# Nanobody variants against a Cytophagia BLUF domain-containing protein

Target, a BLUF domain-containing protein from Cytophagia: MLYELIYRSTAKPGLTEQDLEDILKTARDFNQANNLTGCLLYHGGQFLQLLEGDFQILLDLYDRIKRDSRHREFLLLHMKETDQRVYTDWTMAFKSLDQNQLGKYSSVTEFTELVTNEKESSMSKELFQAISAALVSG

Starting nanobody, numbered sequentially: EVQLVESGGGVVQPGGSLRLSCAASGFTISDYTMYWYRQAAGIERELIATILRDGEPFYVDSVKGRFTISRDNSENTMYLQMNSLRAEDTGLYYCARATGPGSRPAYWGQGTLVTVSS

Co-folded model of the target and the binder:
């Protein structure tokens, strides 16, 4: 069963570029071993992540992510069965977006605007769809 | 010794309710992700509900809104409240425990049978 999970969180104070590289390496290794795909976004000290894969594996990973000390203020936005992956060929795509770059994909100006409800879950999904479309066309 | 014992299965009419229990011994139930699986005849076991270490529940879409997973840490017991039961819910219900983060279940109970028939 294919599921998708979207969450946001606050990066720890003083997060370095090396910390981001370590996060991405760990995510890509785990995702490759477990047939997961996704995208990690970073904007204004906030993470927003989409993960796609098997229900049980996603929940096990979600529990580990929630406990990771490199972020805090974790909020699950979306967990739902889906027919297709948005990021089929990406074990973990990554974009660090400034305000101008974020504005090209979405009307969202800060990830902290996203909360757990139907409308905000849809906005987060649309953002990931827009970024995926840009990656494929490039 | 890790043991999981399911109980509460039985025969019920469509639209009925049952509450399953999973008594755990040899470990503290809140230290692990716990699962409910079910198995219909001739089909592989399917995961239907999960409760994470912090108590957050998750359900597959086919049971969402009808089933509720919970636990009582003082009794070291997990539960599955099943409402609005359907014929397709008939099967053997297992509780299971993860071995660790990101791992598949390695400890299983013997199962309790649920039959939904008119």
């Amino acid at each position: 069963m294919l599921y998708e999970l979207i969450y946001r969180s606050t990066a720890k104070p003083g997060l370095t570029e090396q910390d981001l590289e370590d996060i991405l390496k760990t995510a890509r290794d785990f995702n490759q071993a477990n047939n997961l795909t996704g995208c990690l976004l970073y904007h204004g000290g906030q993470f927003l992540q989409l993960l796609e894969g098997d229900f049980q594996i996603l929940l096990d990973l979600y529990d580990r992510i929630k406990r990771d000390s490199r972020h805090r203020e974790f909020l699950l936005l979306h967990m739902k069965e889906t027919d297709q992956r948005v990021y089929t060929d990406w074990t973990m795509a990554f974009k660090s977006l400034d305000q101008n770059q974020l504005g090209k994909y979405s009307s969202v100006t800060e990830f902290t605007e996203l909360v757990t409800n139907e409308k905000e879950s849809s906005m987060s999904k649309e953002l990931f769809q827009a970024i995926s479309a840009a990656l494929v066309s490039g | 010794e890790v043991q999981l014992v399911e109980s509460g299965g039985g025969v019920v009419q469509p639209g009925g309710s049952l509450r399953l229990s999973c008594a755990a011994s040899g470990f503290t139930i809140s230290d692990y992700t716990m699962y409910w699986y079910r198995q219909a005849a001739g089909i592989e076991r399917e995961l239907i509900a999960t409760i994470l270490r912090d108590g957050e529940p998750f359900y597959v879409d086919s049971v969402k809104g009808r089933f509720t997973i919970s636990r009582d840490n003082s009794e070291n017991t997990m539960y599955l409240q099943m409402n609005s039961l359907r014929a397709e819910d008939t099967g053997l219900y297992y509780c299971a425990r993860a071995t660790g983060p990101g791992s598949r279940p390695a400890y299983w109970g013997q199962g309790t049978l649920v039959t939904v028939s008119s």

All structures and binding effects here were predicted by computation, not measured.

## T50I + S103R

The starting nanobody had no reliable placement on the target, so its Thr50 (CDR2) and Ser103 (CDR3) had no assignable contacts. The mutant was predicted to bind more tightly and became the running best. Ile50 packed against target Phe55 and Leu59, and Arg103 made a backbone hydrogen bond with target Gln56. Isoleucine plausibly suited that hydrophobic patch, though neither substitution was tested alone.

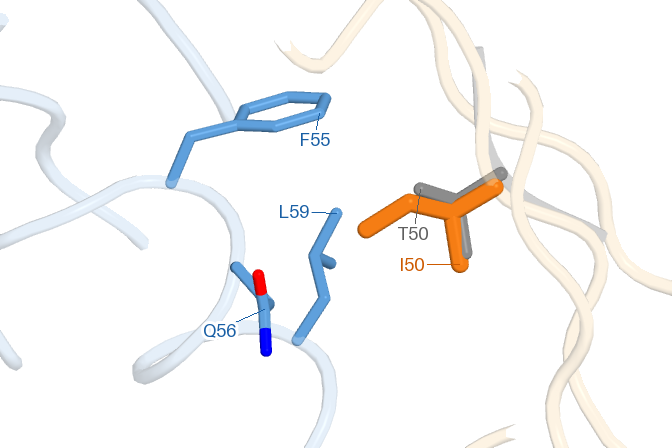
T50I beside target Phe55, Gln56 and Leu59, with the old side chain gray, the new one orange and target residues blue. Only one of the repeated predictions is pictured each time, with dashes for its possible hydrogen bonds; the text goes by what most predictions agree on, which may be fewer bonds.

## I50T + P105G

This mutant restored threonine opposite target Phe55 and Leu59 and replaced CDR3 Pro105, which grazed target Gln56. It was predicted to bind far more weakly and had no dependable pose. Reduced hydrophobic packing and a looser loop may both have contributed.

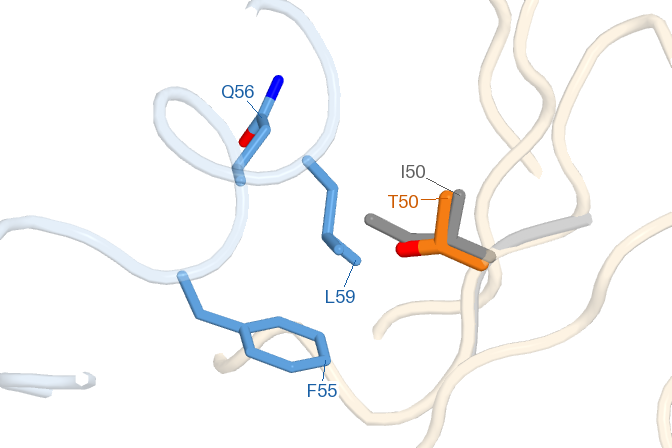
I50T beside target Phe55, Gln56 and Leu59.

## R53G + E56Y + F58D

In CDR2, Arg53 formed a salt bridge with target Asp63 and lay against the like-charged Arg67, while Glu56 paired with target Lys66. Binder Phe58 rested on target Phe55, Leu59, Leu76 and Met79. The mutant greatly underperformed in silico and could not be placed reliably. Removing two salt bridges while putting a charge on a hydrophobic surface was the likely cause.

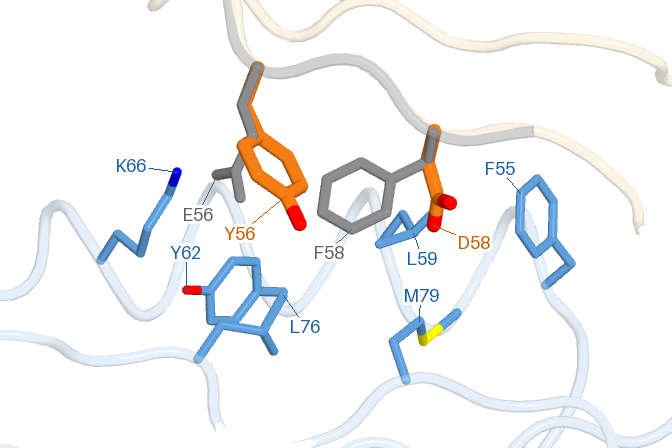
F58D and E56Y overlaid on the earlier pose, with target Phe55, Leu59, Tyr62, Lys66, Leu76 and Met79.

## T33I

Thr33 in CDR1 only brushed target Asp60 and Asp63. Isoleucine was predicted to strengthen binding greatly and joined the running best. Ile33 packed against both aspartates. In CDR2, Leu52 gained contact with target Tyr62, and Arg53 added packing and a backbone hydrogen bond with target Asp63. Despite its acidic neighbors, the larger nonpolar side chain probably filled a gap along the target helix.

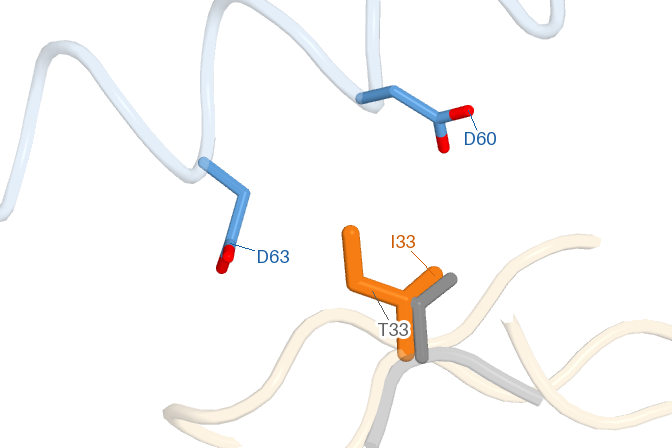
T33I beside target Asp60 and Asp63.

## L52H + Y59D + R103K

CDR2 Leu52 sat against target Leu59, Tyr62 and Asp63, CDR2 Tyr59 grazed target Phe55, and Arg103 had its backbone bond with target Gln56. The substitutions were expected to hurt severely. The nanobody adopted a different pose: His52 met target Lys25 and hydrogen-bonded to Asp29, Lys103 lay on target Trp90, and Asp59 had no consistent partner. The more polar histidine may have fitted the leucine's site poorly, but its effect was not isolated.

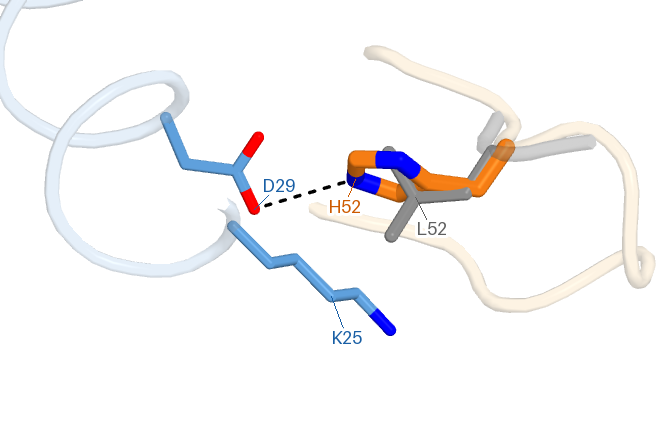
L52H with target Lys25 and Asp29, the old binder overlaid on the new pose.

## E56T + F58M

Binder Glu56 paired with target Lys66, and Phe58 now contacted target Leu59, Tyr62, Leu76 and Met79. By the model, this mutant was much less likely to bind, and no trustworthy pose emerged. Threonine lacked the charge for the salt bridge, and flexible methionine may have been a poor replacement for a flat ring.

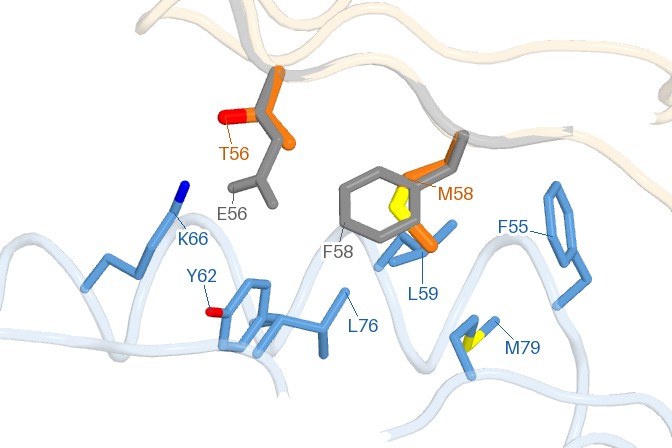
F58M and E56T overlaid on the earlier pose, with target Phe55, Leu59, Tyr62, Lys66, Leu76 and Met79.

## F58V + Y59F

These CDR2 substitutions changed Phe58, on the hydrophobic patch around target Leu76, and Tyr59, at the edge of target Phe55. They were predicted to weaken binding sharply, leaving the placement uncertain. Valine's short reach seemed a likelier cause than the loss of a peripheral hydroxyl.

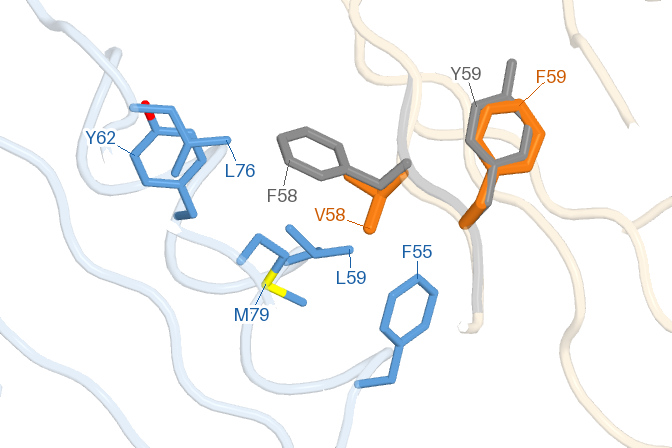
F58V and Y59F overlaid on the earlier pose, with target Phe55, Leu59, Tyr62, Leu76 and Met79.

## I33H

Binder Ile33 packed against target Asp60 and Asp63. The histidine mutant underperformed in silico by a wide margin, with no reliable pose. Although histidine can hydrogen-bond to carboxylates, this site apparently favored isoleucine's aliphatic shape over a polar ring.

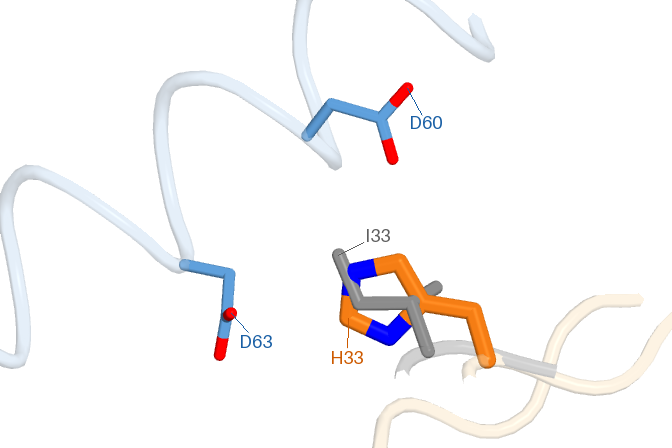
I33H beside target Asp60 and Asp63.

## R103F

Arg103 in CDR3 engaged target Gln56 through a backbone hydrogen bond. Phenylalanine was expected to hurt binding. Phe103 kept that bond and packed against target Phe30, Asn34, Ile57 and Asp60. However, binder Tyr37 lost its hydrogen bond to target Gln56, and binder Pro101 lost contact with target Phe30. The ring may have gained its contacts by displacing its neighbors.

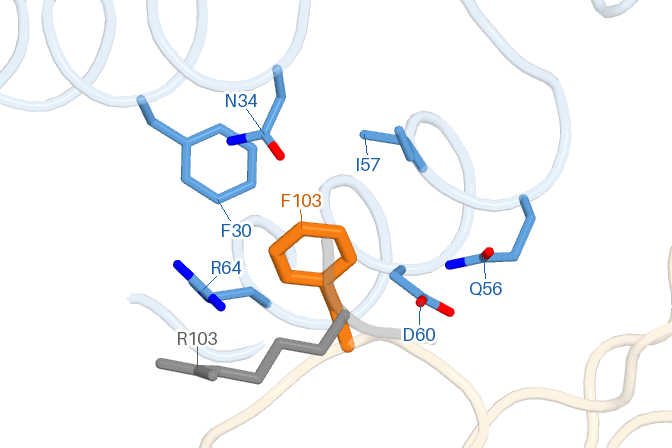
R103F with target Phe30, Asn34, Gln56, Ile57, Asp60 and Arg64, the old binder overlaid on the new pose.

## I33S + L52A

Both binder residues lay along one target helix, Ile33 on Asp60 and Asp63, and Leu52 on Leu59, Tyr62 and Asp63. The mutant was predicted to bind much more weakly and lacked a credible pose. Shortening both side chains probably removed too much packing surface.

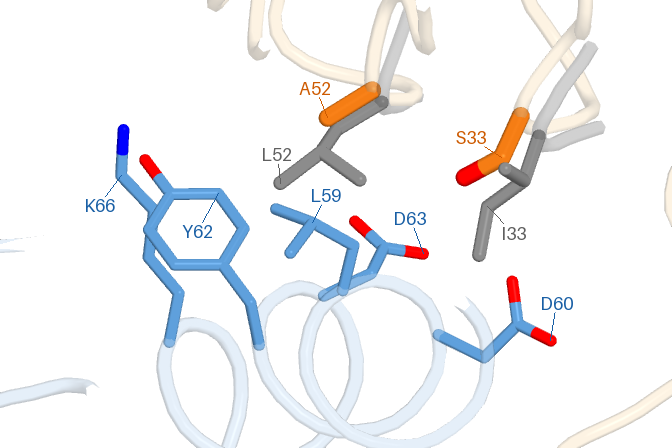
L52A and I33S beside target Leu59, Asp60, Tyr62, Asp63 and Lys66.

## I50T + R103S

Ile50, on target Phe55 and Leu59, and Arg103, bonded to target Gln56, returned to their starting identities. The pair was predicted to weaken binding greatly. Thr50 kept target Leu59 but lost Phe55, and binder Arg53 no longer packed against target Asp63. Ser103 preserved the backbone bond, pointing to position 50 as the likelier cause.

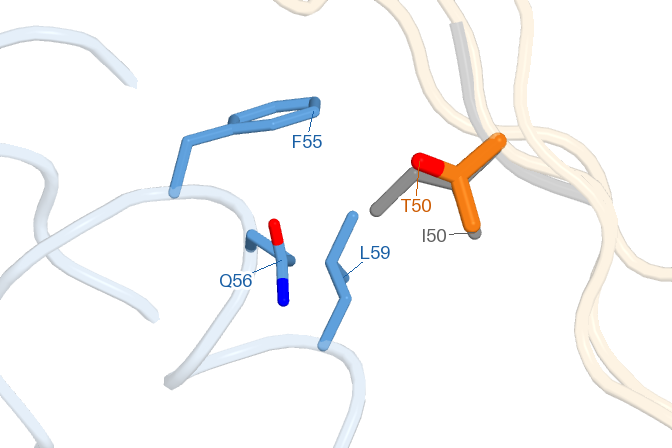
I50T with target Phe55, Gln56 and Leu59.

## I50T + G100P

Here the substitution opposite target Phe55 and Leu59 accompanied one at CDR3 Gly100, which lightly touched target Asp60. The mutant underperformed in silico. Thr50 again reached only target Leu59, and Pro100 made no stable contact. Losing Phe55 plausibly mattered, although the contacts did not explain why the penalty was smaller than in the previous mutant.

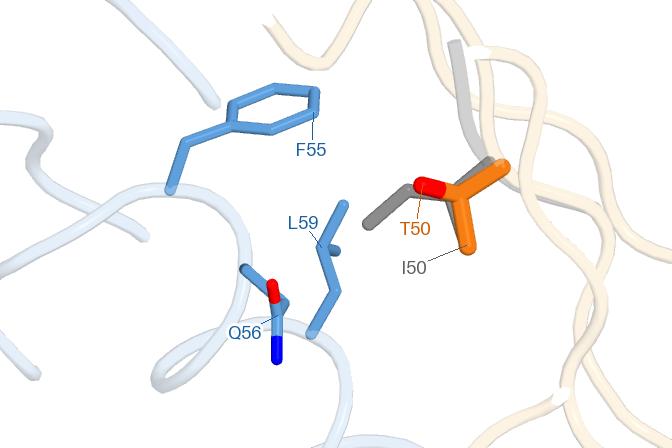
I50T near target Phe55, Gln56 and Leu59.

## P101I

CDR3 Pro101 rested on target Phe30 and Arg64. Isoleucine left predicted binding essentially unchanged and was not carried forward. Ile101 kept both contacts and added target Asp60, with which binder Gly102 gained a backbone hydrogen bond, while Leu52 lost target Tyr62. These changes may have offset each other.

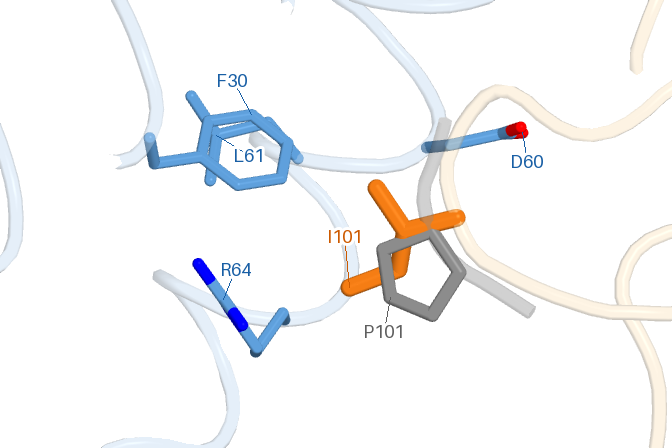
P101I beside target Phe30, Asp60, Leu61 and Arg64.

## F58V

Binder Phe58, against target Leu59, Tyr62, Leu76 and Met79, was now replaced alone. The mutant was far less likely to bind, by the model, and had no dependable placement. Hydrophobicity alone seemed insufficient, and the ring's breadth was probably needed to span the patch.

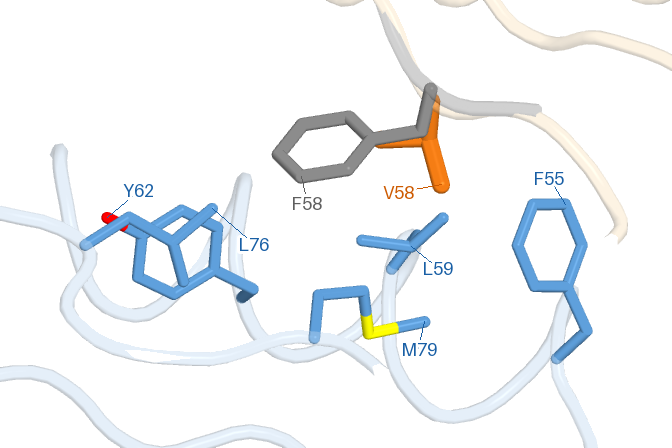
F58V overlaid on the earlier pose, with target Phe55, Leu59, Tyr62, Leu76 and Met79.

## Y35N + Y59N + R103S

CDR1 Tyr35 packed against target Gln56 and hydrogen-bonded to Asp60. Binder Tyr59 grazed target Phe55, and Arg103 had its backbone bond with target Gln56. The mutant outperformed the running best in silico and replaced it.

Asn35 had no steady partner, while Asn59 and Ser103 only brushed target Phe55 and Gln56, respectively. Target Gln56 lost its hydrogen bond with binder Tyr37 but gained packing from Ile50. Framework Asp61 newly contacted target Tyr3 and hydrogen-bonded to the backbone of target Glu81. Smaller side chains may have let the framework settle closer, though no single substitution could be credited.

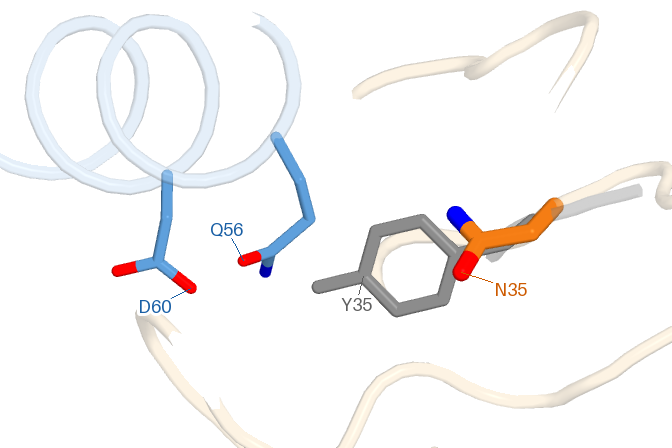
Y35N beside target Gln56 and Asp60.

## T33I + Y35N + T50I + Y59N

The best design overall carried these four substitutions, with position 103 back at serine. It had a confidently modeled interface and was predicted to bind far more tightly than the start.

Final nanobody: EVQLVESGGGVVQPGGSLRLSCAASGFTISDYIMNWYRQAAGIERELIAIILRDGEPFNVDSVKGRFTISRDNSENTMYLQMNSLRAEDTGLYYCARATGPGSRPAYWGQGTLVTVSS

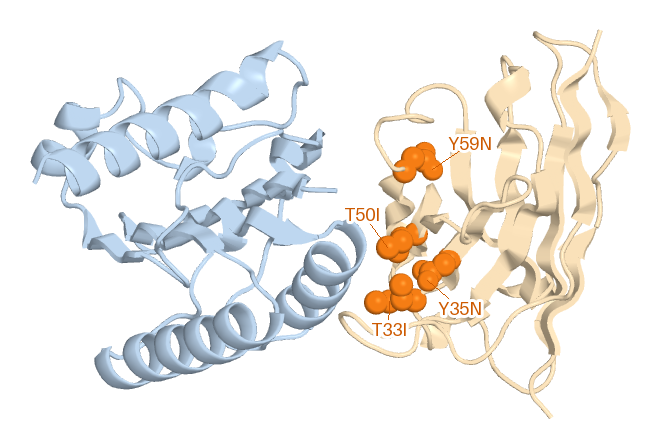
The final complex, with the target pale blue, the binder pale orange and side chains that differ from the start as orange spheres.

The predictions favored aliphatic binder side chains along the target helix: Ile33 against Asp60 and Asp63, Ile50 against Phe55, Gln56 and Leu59, and Leu52 against Leu59, Tyr62 and Asp63. They also favored aromatic Phe58 across target Phe55, Leu59, Tyr62, Leu76 and Met79. Single substitutions supported Ile33 and Phe58, whereas the evidence for Ile50 and Leu52 came from combinations.

Around this core, binder Arg53 paired with target Asp63, and binder Asp54 and Glu56 with target Lys66, though none was tested alone. Framework Leu47, Val60, Asp61 and Lys64 extended the interface. CDR3 made backbone hydrogen bonds with target Gln56 through Gly100 and Gly102, and position 101 accepted proline or isoleucine.

Binder positions 35, 59 and 103 did not need large side chains. The predictions argued against small or polar residues at 33, valine at 58 and phenylalanine at 103, and, less directly, against shrinking or adding polarity at 50 and 52 or removing the CDR2 salt bridges.